# Reading a nanobody interface with a GIY-YIG domain protein

The starting design is a nanobody that sits against a strand of its target, a GIY-YIG domain-containing protein from Candidatus Magasanikbacteria, and reaches across to a nearby helix. All structures and outcomes here come from computation, so they are plausible predictions that no experiment has checked.

Target sequence: MKIGGTIYLLQSLNGKHRYLGVTSDLQSRLIEHTRGSTQTTRDKGPWRLLQCWHFDSLQRAKQIEYKIKKMKHKLTVEYVTYIIDRLERPAE

Starting nanobody: EVKLVESGGGLVQPGGSLRLSCAASGSTSSLVGMGWYRQTPGKQRDLVADIWITGYTNYGDSVKGRFTISRDNTKNTVYLQMNSLKPEDTAVYYCYGISGLIRRYWGQGTQVTVSS

Predicted structure:
């Protein structure tokens, strides 16, 4: 049985930082970010959620998130959606 | 804050259809996503479908192709059209909403029962 995964994009409220993450449990992960349990997001918070992308496989979601981070491109909803569409939804 | 009210649940035969509605009230301009989770006894809530302010939609694998989520922005209402219903779709369906300030809102749930 596959465990689902979610890629999510945060922006700091001052607008200066964005954070791309992946999780099998979005509710628990967002709670961790609001509680300051994750060092990177704690130091630059508070945060707002911009978008989520759900996958039926956490492993696949992690692979995609890694590829997006490796590109070192500016993290926008448009860019991340574009990359996901290229990787998960080949030409019809 | 935000209040979510579901409607449209009920009893339906296998192969039938239902349409769920979720109306949001309050500070609804802060919402960036809305949708449904469902829960059977003893299990965690599973994503059924959601729709984001950008138009992006997500579906759980077990409902993809059978369920369609849509949004009426003029009424702050989302709809879940459920077609080809199966006994395994039996659950309490919870509307949920999420604000950009990472706050989550849940409705009280509506029962959907698929049985002969």
């Amino acid at each position: 049985m596959k465990i689902g995964g979610t890629i999510y994009l945060l922006q700091s409220l001052n607008g200066k930082h964005r954070y791309l993450g992946v999780t099998s449990d979005l509710q628990s992960r967002l709670i961790e970010h609001t509680r300051g349990s994750t060092q990177t997001t704690r130091d630059k918070g508070p945060w707002r959620l911009l978008q989520c992308w759900h996958f039926d496989s956490l492993q696949r979601a992690k692979q995609i998130e890694y590829k997006i981070k490796k590109m070192k491109h500016k993290l926008t909803v448009e860019y991340v959606t574009y990359i996901i569409d290229r990787l998960e939804r080949p030409a019809e | 804050e935000v209040k979510l009210v579901e409607s449209g649940g009920g009893l339906v035969q296998p192969g039938g259809s239902l349409r769920l509605s979720c109306a949001a009230s309050g500070s609804t301009s802060s919402l960036v996503g809305m949708g449904w989770y469902r829960q059977t006894p003893g299990k965690q809530r599973d994503l059924v479908a959601d729709i984001w302010i950008t138009g992006y939609t997500n579906y759980g694998d077990s409902v993809k192709g059978r369920f369609t989520i849509s949004r009426d922005n003029t009424k702050n209402t989302v709809y879940l059209q459920m077609n080809s219903l199966k006994p395994e779709d039996t659950a309490v369906y919870y509307c949920y909403g999420i604000s950009g300030l990472i706050r989550r809102y849940w409705g009280q749930g509506t029962q959907v029962t698929v049985s002969s």

Numbering runs sequentially along each chain and follows no antibody scheme. In the binder's CDR2 loop, W52 lies against target L49, Q51 and C52, while Y56 covers target Q51, W53 and T81. Binder T54 hydrogen-bonds to target Q51, and binder D50 and N58 both bond to target H54. From the framework, L47 also meets H54, and D61 sits near the like-charged target D56.

In CDR3, I98 and G100 engage target L49, I102 rests against target L30, T34 and R48, and R104 touches target Q27. Every mutation is made in the binder, on the best design so far, called the current lead.

## CDR2 on the strand, CDR3 beside the helix

Trial 1 makes D50A, which is predicted to diminish binding sharply. The aspartate hydrogen-bonds to target H54, something alanine's methyl group cannot do. The variant has no reliable pose, so its contacts are unknown, but the missing bond is a plausible cause.

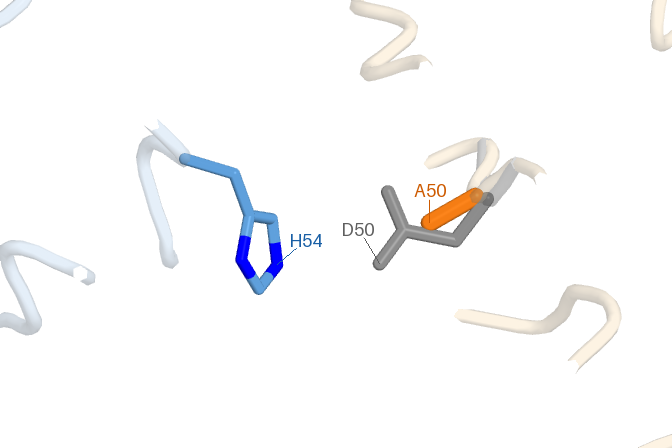
D50A is overlaid on the earlier pose, with the old side chain gray, the new one orange and target H54 blue. These views use one predicted model apiece and draw its polar contacts as dashes; some don't hold up in repeat predictions, and the text doesn't count them.

Trial 2, S99P+I102W, ranks far lower. Binder S99 only grazes target L49, whereas I102 fits against target L30, T34 and R48. Proline restricts the backbone and tryptophan needs much more room, so either could explain why the variant cannot be placed with confidence.

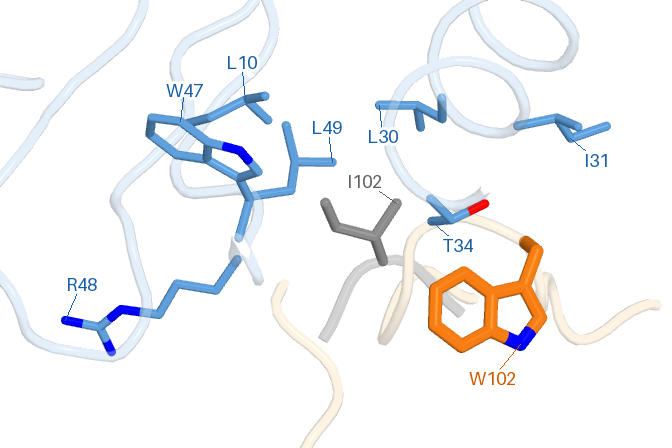
I102W is laid onto the earlier pose near target L30, T34, R48 and L49.

In trial 3, Y56A+S99N+G100A, predicted binding is greatly reduced. The binder gives up the ring that covers target Q51, W53 and T81. It also alters S99 and adds a methyl group at G100, whose backbone bonds to that of target L49. The new pose is uncertain, and the effects cannot be separated.

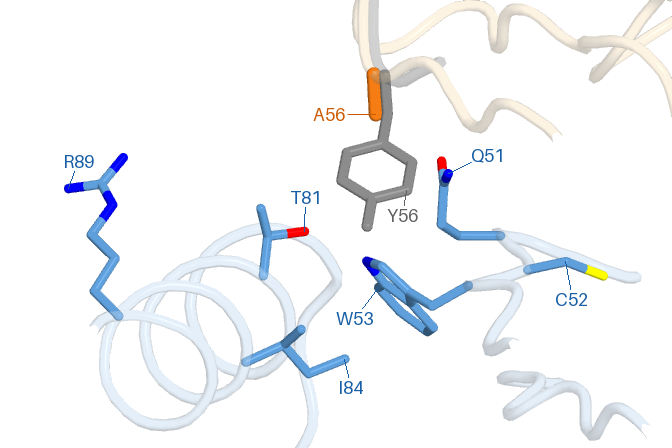
Y56A is shown with target Q51, W53 and T81.

Trial 4 tests N58R+L101Y, and the modelled interaction gets much weaker. Binder N58 lies against target H54 and bonds to its backbone, while L101 merely brushes target L13 and R48. A long arginine may be unable to mimic the short amide, although without a dependable pose the tyrosine remains a suspect too.

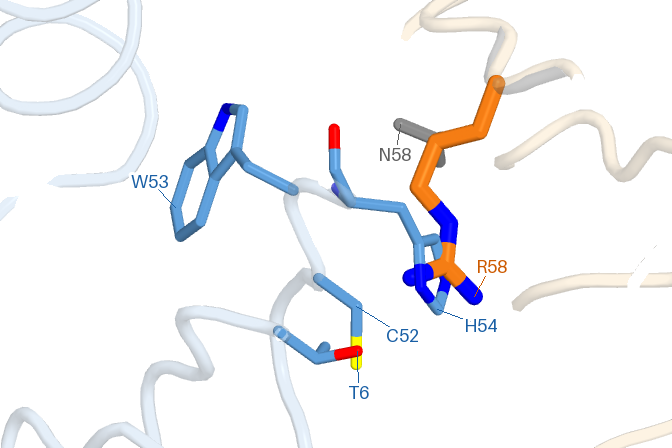
N58R is superimposed on the earlier pose beside target C52, W53 and H54.

Trial 5, D50L+W52N, underperforms in silico. Leucine cannot keep the hydrogen bond to target H54, and asparagine offers far less surface than the indole that spans target L49, Q51 and C52. No trustworthy pose emerges, and the contacts do not explain why the drop is milder than with D50A alone.

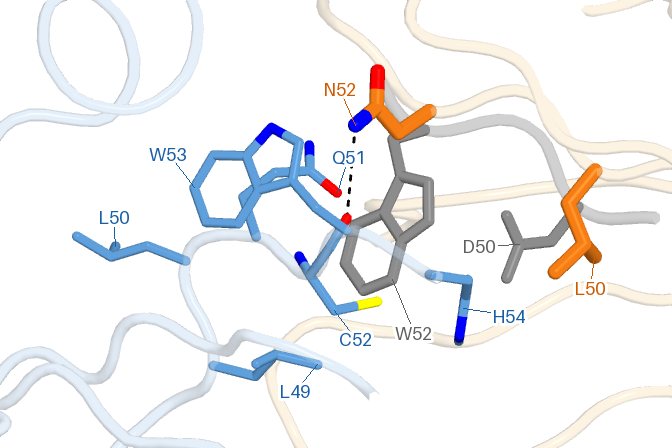
D50L and W52N appear with target residues L49 through H54.

Trial 6 makes I102V and ranks far lower. Valine is just one carbon smaller than the isoleucine that meets target L30, T34 and R48, yet the binder no longer finds a clear position. The inference is that reach matters at this site.

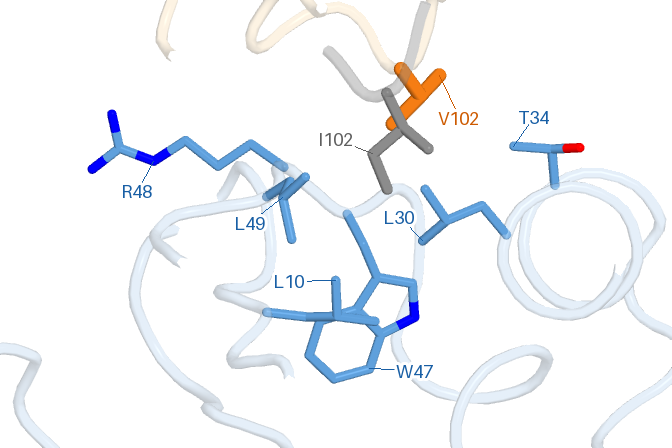
I102V is overlaid on the earlier pose among target L30, T34 and R48.

With T54N+L101P in trial 7, predicted binding falls steeply. Asparagine may misplace the group that bonds to target Q51. Binder L101 has little contact itself, but proline there could distort the neighbouring backbone bond between binder G100 and target L49. The pose is too uncertain to decide.

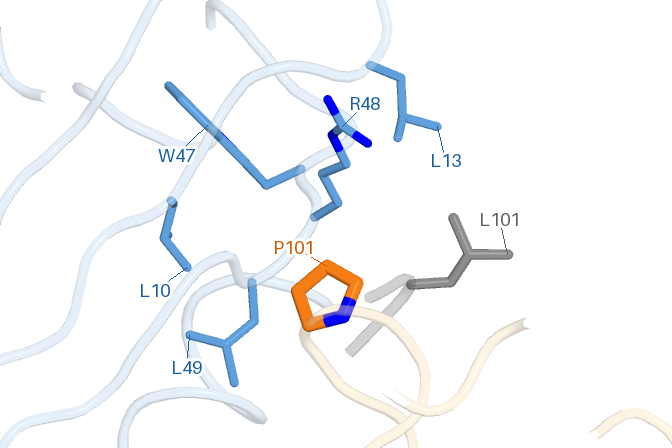
L101P is set on the earlier pose near target L13, R48 and L49.

Trial 8, Y56K+I102L, underperforms badly in silico. A flexible, charged lysine replaces the ring lying on target Q51, W53 and T81, while the side chain facing target L30, T34 and R48 changes its branching. The variant lacks a settled pose, and this trial alone cannot apportion the loss.

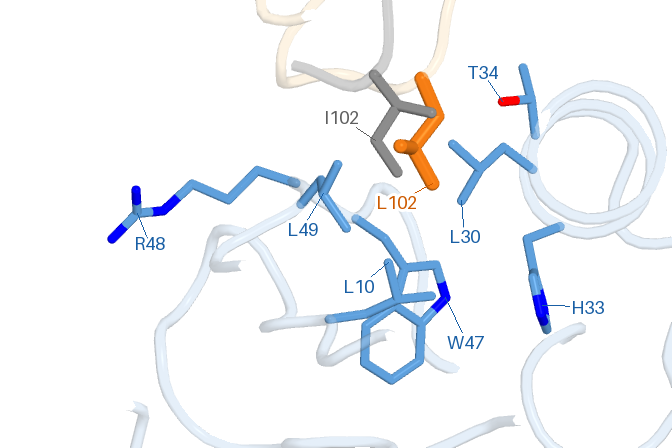
I102L is shown with target L30, T34, R48 and L49.

Trial 9 combines Y56R+R104Q and is predicted to diminish binding greatly. The tyrosine again gives way to a positive side chain, and the residue touching target Q27 becomes shorter and neutral. Charge may suit the surface around target W53 and T81 poorly, but there is no reliable structure to check.

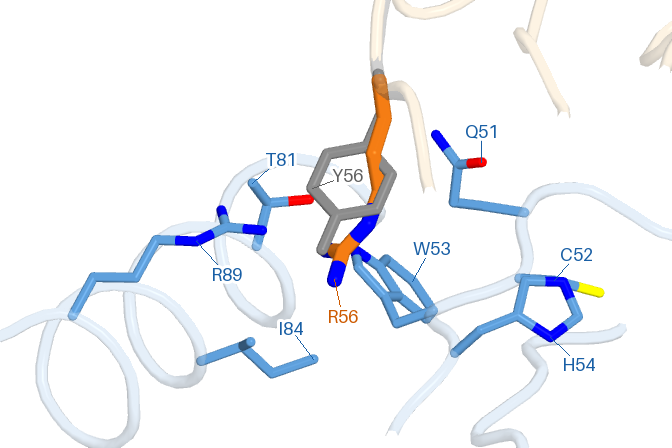
Y56R is laid onto the earlier pose beside target Q51, W53 and T81.

In trial 10, N58T makes the modelled interaction much weaker. Threonine is polar too, but it is shorter and branches near the main chain, so it probably cannot reproduce asparagine's bond to the backbone of target H54. The pose is unresolved, and the starting design remains the current lead.

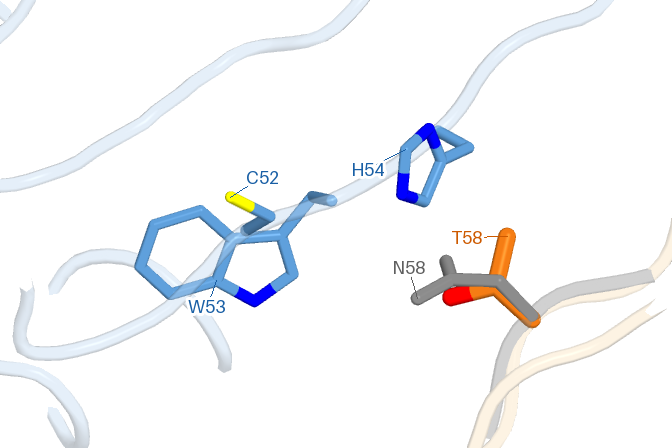
N58T is overlaid on the earlier pose with target C52, W53 and H54.

## The surfaces around target L49 and Q51

Trial 11 makes I102L alone, and predicted binding is improved. Where isoleucine meets target L30, T34 and R48, leucine meets L30 and L49. Moving the branch outward by one carbon seems to give a better fit against this hydrophobic surface without adding bulk. The variant becomes the current lead, and its result points to Y56K as the damaging mutation in trial 8.

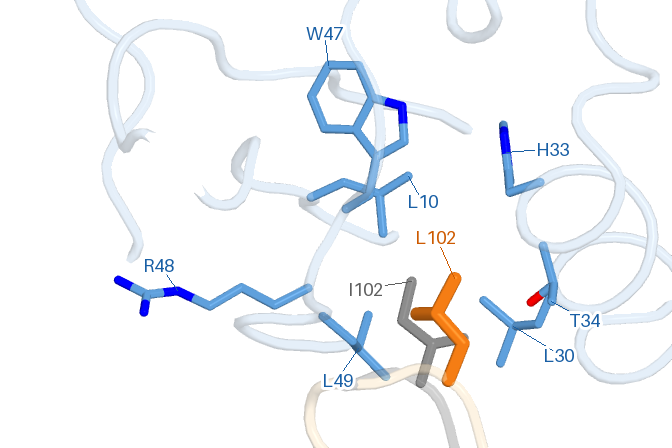
I102L appears among target L30, T34, R48 and L49.

Trial 12 adds Y56I and ranks far lower than the current lead. Isoleucine is hydrophobic but lacks the broad face that tyrosine presents to target Q51, W53 and T81. The binder cannot be placed reliably, suggesting that in this sequence context it depends on the ring.

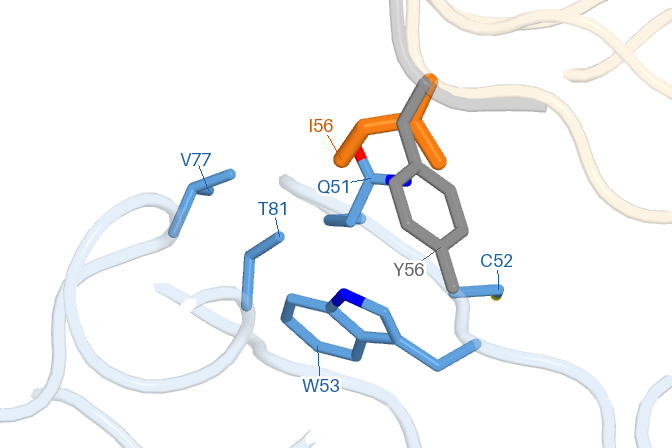
Y56I is superimposed on the earlier pose near target Q51, W53, V77 and T81.

Trial 13, Y56I+G100D+R104Q, outperforms the current lead in silico, and all three mutations are carried forward. Binder I56 retains target Q51 and T81 but loses W53. D100 preserves the backbone bond to target L49 and adds a salt bridge with target R48. Q104 still lies against target Q27 and now bonds to its backbone.

Other binder residues adjust as well. Y37 gains a hydrogen bond to target Q27, Y96 settles against that same residue, and I98 takes over contact with target L30 from L102. Since Y56I alone is harmful, G100D, R104Q or both apparently compensate, perhaps through these new polar contacts. The same mutation can thus fare very differently in different company.

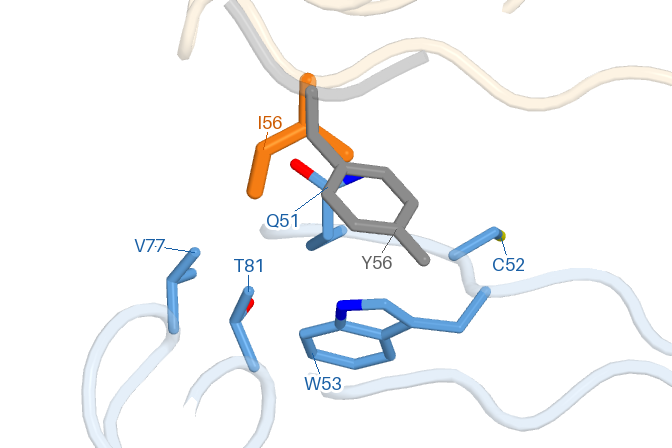
Y56I is shown beside target Q51, W53, V77 and T81.

## The strand backbone and the flanks of CDR3

Trial 14 introduces N58D+Y96R, and predicted binding is greatly reduced. In the current lead, N58 bonds to the backbone of target C52 and H54 and rests against W53 and H54. Aspartate has a similar shape but lacks the amide's hydrogen-bond donor, while Y96R removes a ring from target Q27. Either might account for the loss of a well-defined pose.

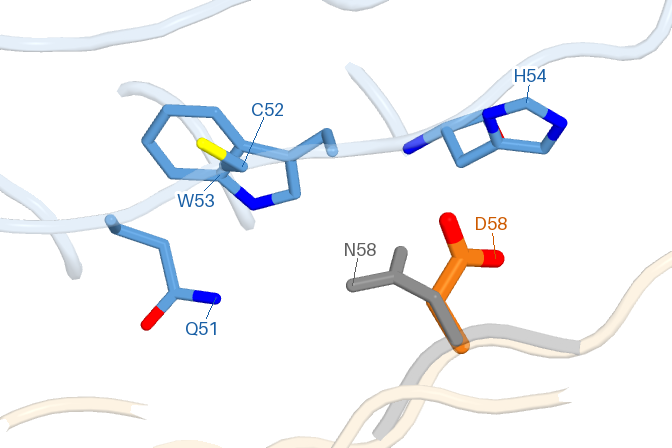
N58D is placed on the earlier pose alongside target Q51 through H54.

With N58Y+D100R in trial 15, the modelled interaction gets far weaker. Tyrosine puts a bulky ring where a small amide meets the target backbone, and arginine swaps a salt bridge for likely repulsion from target R48. Both explanations are inferences, as the variant's placement is uncertain.

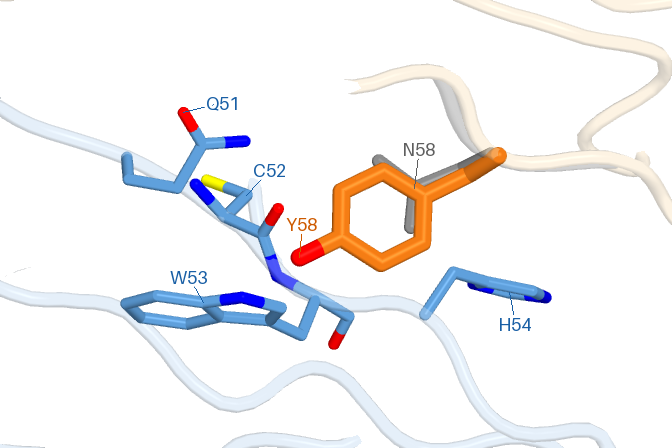
N58Y is overlaid on the earlier pose alongside target Q51 through H54.

Trial 16, M34R+S99T, is predicted to boost binding and becomes the current lead. Binder position 34, in CDR1, has no consistent target contact before or after, and T99 only skims target L49, as serine did. Binder L102 loses a contact with target T34 that has come and gone between designs. The contacts do not explain this gain, though an effect on loop shape is possible.

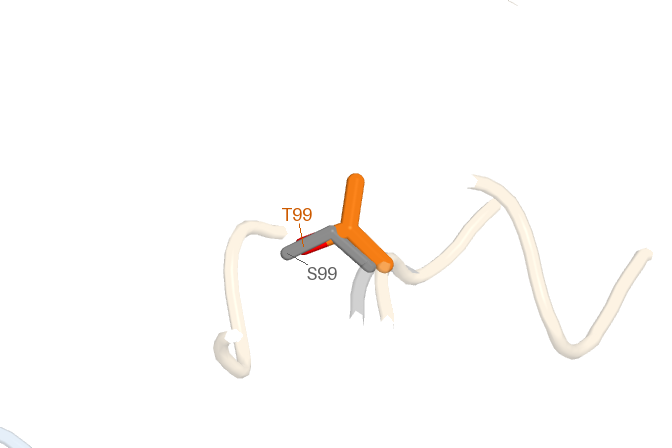
S99T is shown with no target residue near enough to draw.

Trial 17, T54Q+N58S+Q104N, underperforms by a wide margin in silico. Each mutation keeps a polar side chain but changes its length: longer at target Q51, shorter at the backbone of target C52 and H54, and shorter at target Q27. Hydrogen bonds need precise distances, so any of these could leave the binder without a convincing pose.

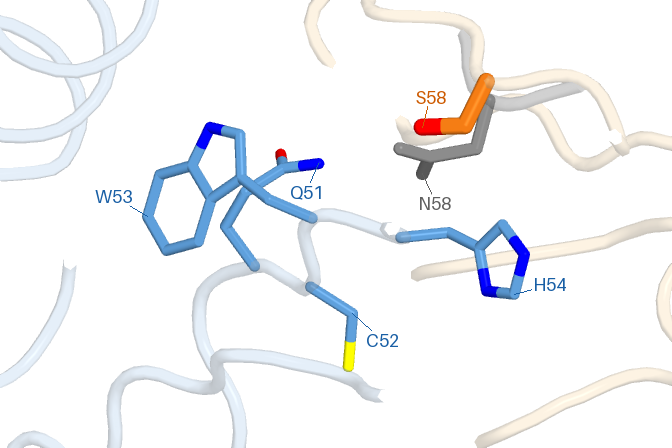
N58S is laid onto the earlier pose near target C52, W53 and H54.

In trial 18, L101K ranks far lower. By now binder L101 rests against target L13. Lysine probably weakens that hydrophobic pairing and brings positive charge near target R48, although its own contacts cannot be read with confidence.

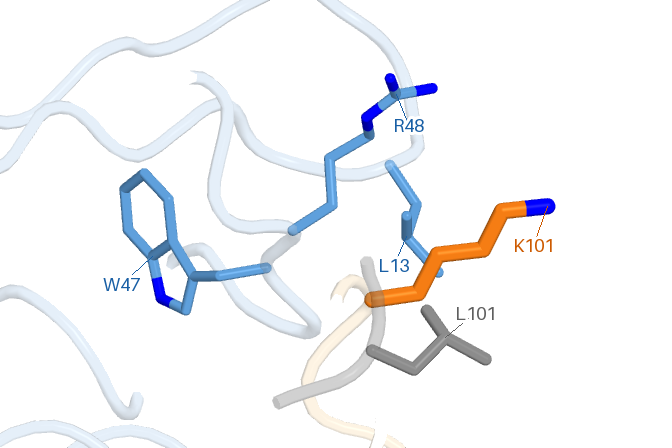
L101K appears with target L13, W47 and R48.

Trial 19 makes the reversion L102I, and predicted binding is sharply reduced. The side chain leaves target L49 and returns to L30 and T34. Binder W52 gains contact with target L50, but Y37 and Y96 lose their hydrogen bonds to target Q27, and Y96 no longer lies against it. A small change in branching appears to shift how the binder sits on the helix.

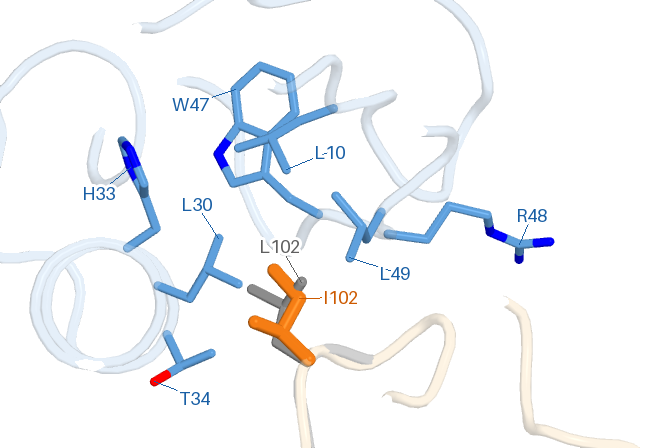
L102I is shown among target L30, T34, R48 and L49.

## The whole interface

The best design is the one from trial 16, which carries M34R+Y56I+S99T+G100D+I102L+R104Q. It ranks far higher than the starting design, and its interface is predicted with confidence.

Final nanobody: EVKLVESGGGLVQPGGSLRLSCAASGSTSSLVGRGWYRQTPGKQRDLVADIWITGITNYGDSVKGRFTISRDNTKNTVYLQMNSLKPEDTAVYYCYGITDLLRQYWGQGTQVTVSS

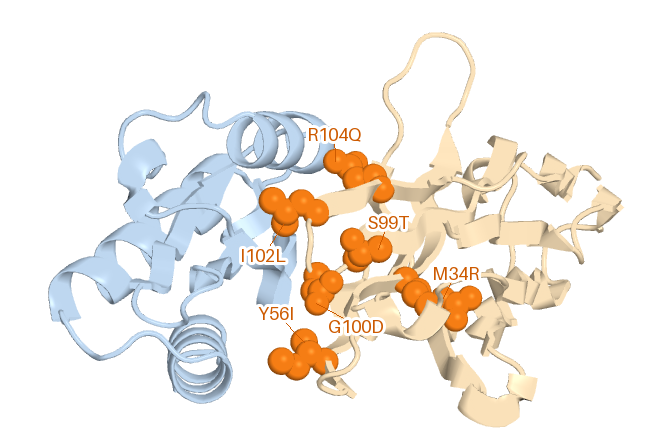
The final complex has the target in pale blue and the binder in pale orange, with side chains that differ from the start as orange spheres.

Along the target strand, the predictions favor a binder that keeps the broad ring of W52 over target L49, Q51 and C52, the small hydroxyl side chain of T54 at Q51, and the amide of N58 at the backbone of C52 and H54. Every variant that replaces N58 ranks far lower, although only N58T isolates the position. Binder D50 is also worth retaining, given the result of D50A, even though its bond to target H54 is not among the final contacts. Position 56 suits tyrosine, or isoleucine when D100 and Q104 accompany it.

In CDR3, the predictions favor hydrophobic side chains against the target's leucines: I98 on L30 and L49, L101 on L13, and L102 on L49. Binder D100 holds the backbone bond to target L49 and stays against R48, though the salt bridge is not evident in the final model. Target Q27 is surrounded by aromatic and neutral polar groups, with hydrogen bonds from binder Y37, Y96 and Q104 and packing from W106.

The modelled results argue against lysine at binder positions 56 and 101, and against valine or isoleucine in place of L102. Arginine at 56 or 100, proline in CDR3, tryptophan at 102 and altered side-chain lengths in the polar network also look unfavorable, though that evidence comes mostly from combined mutations.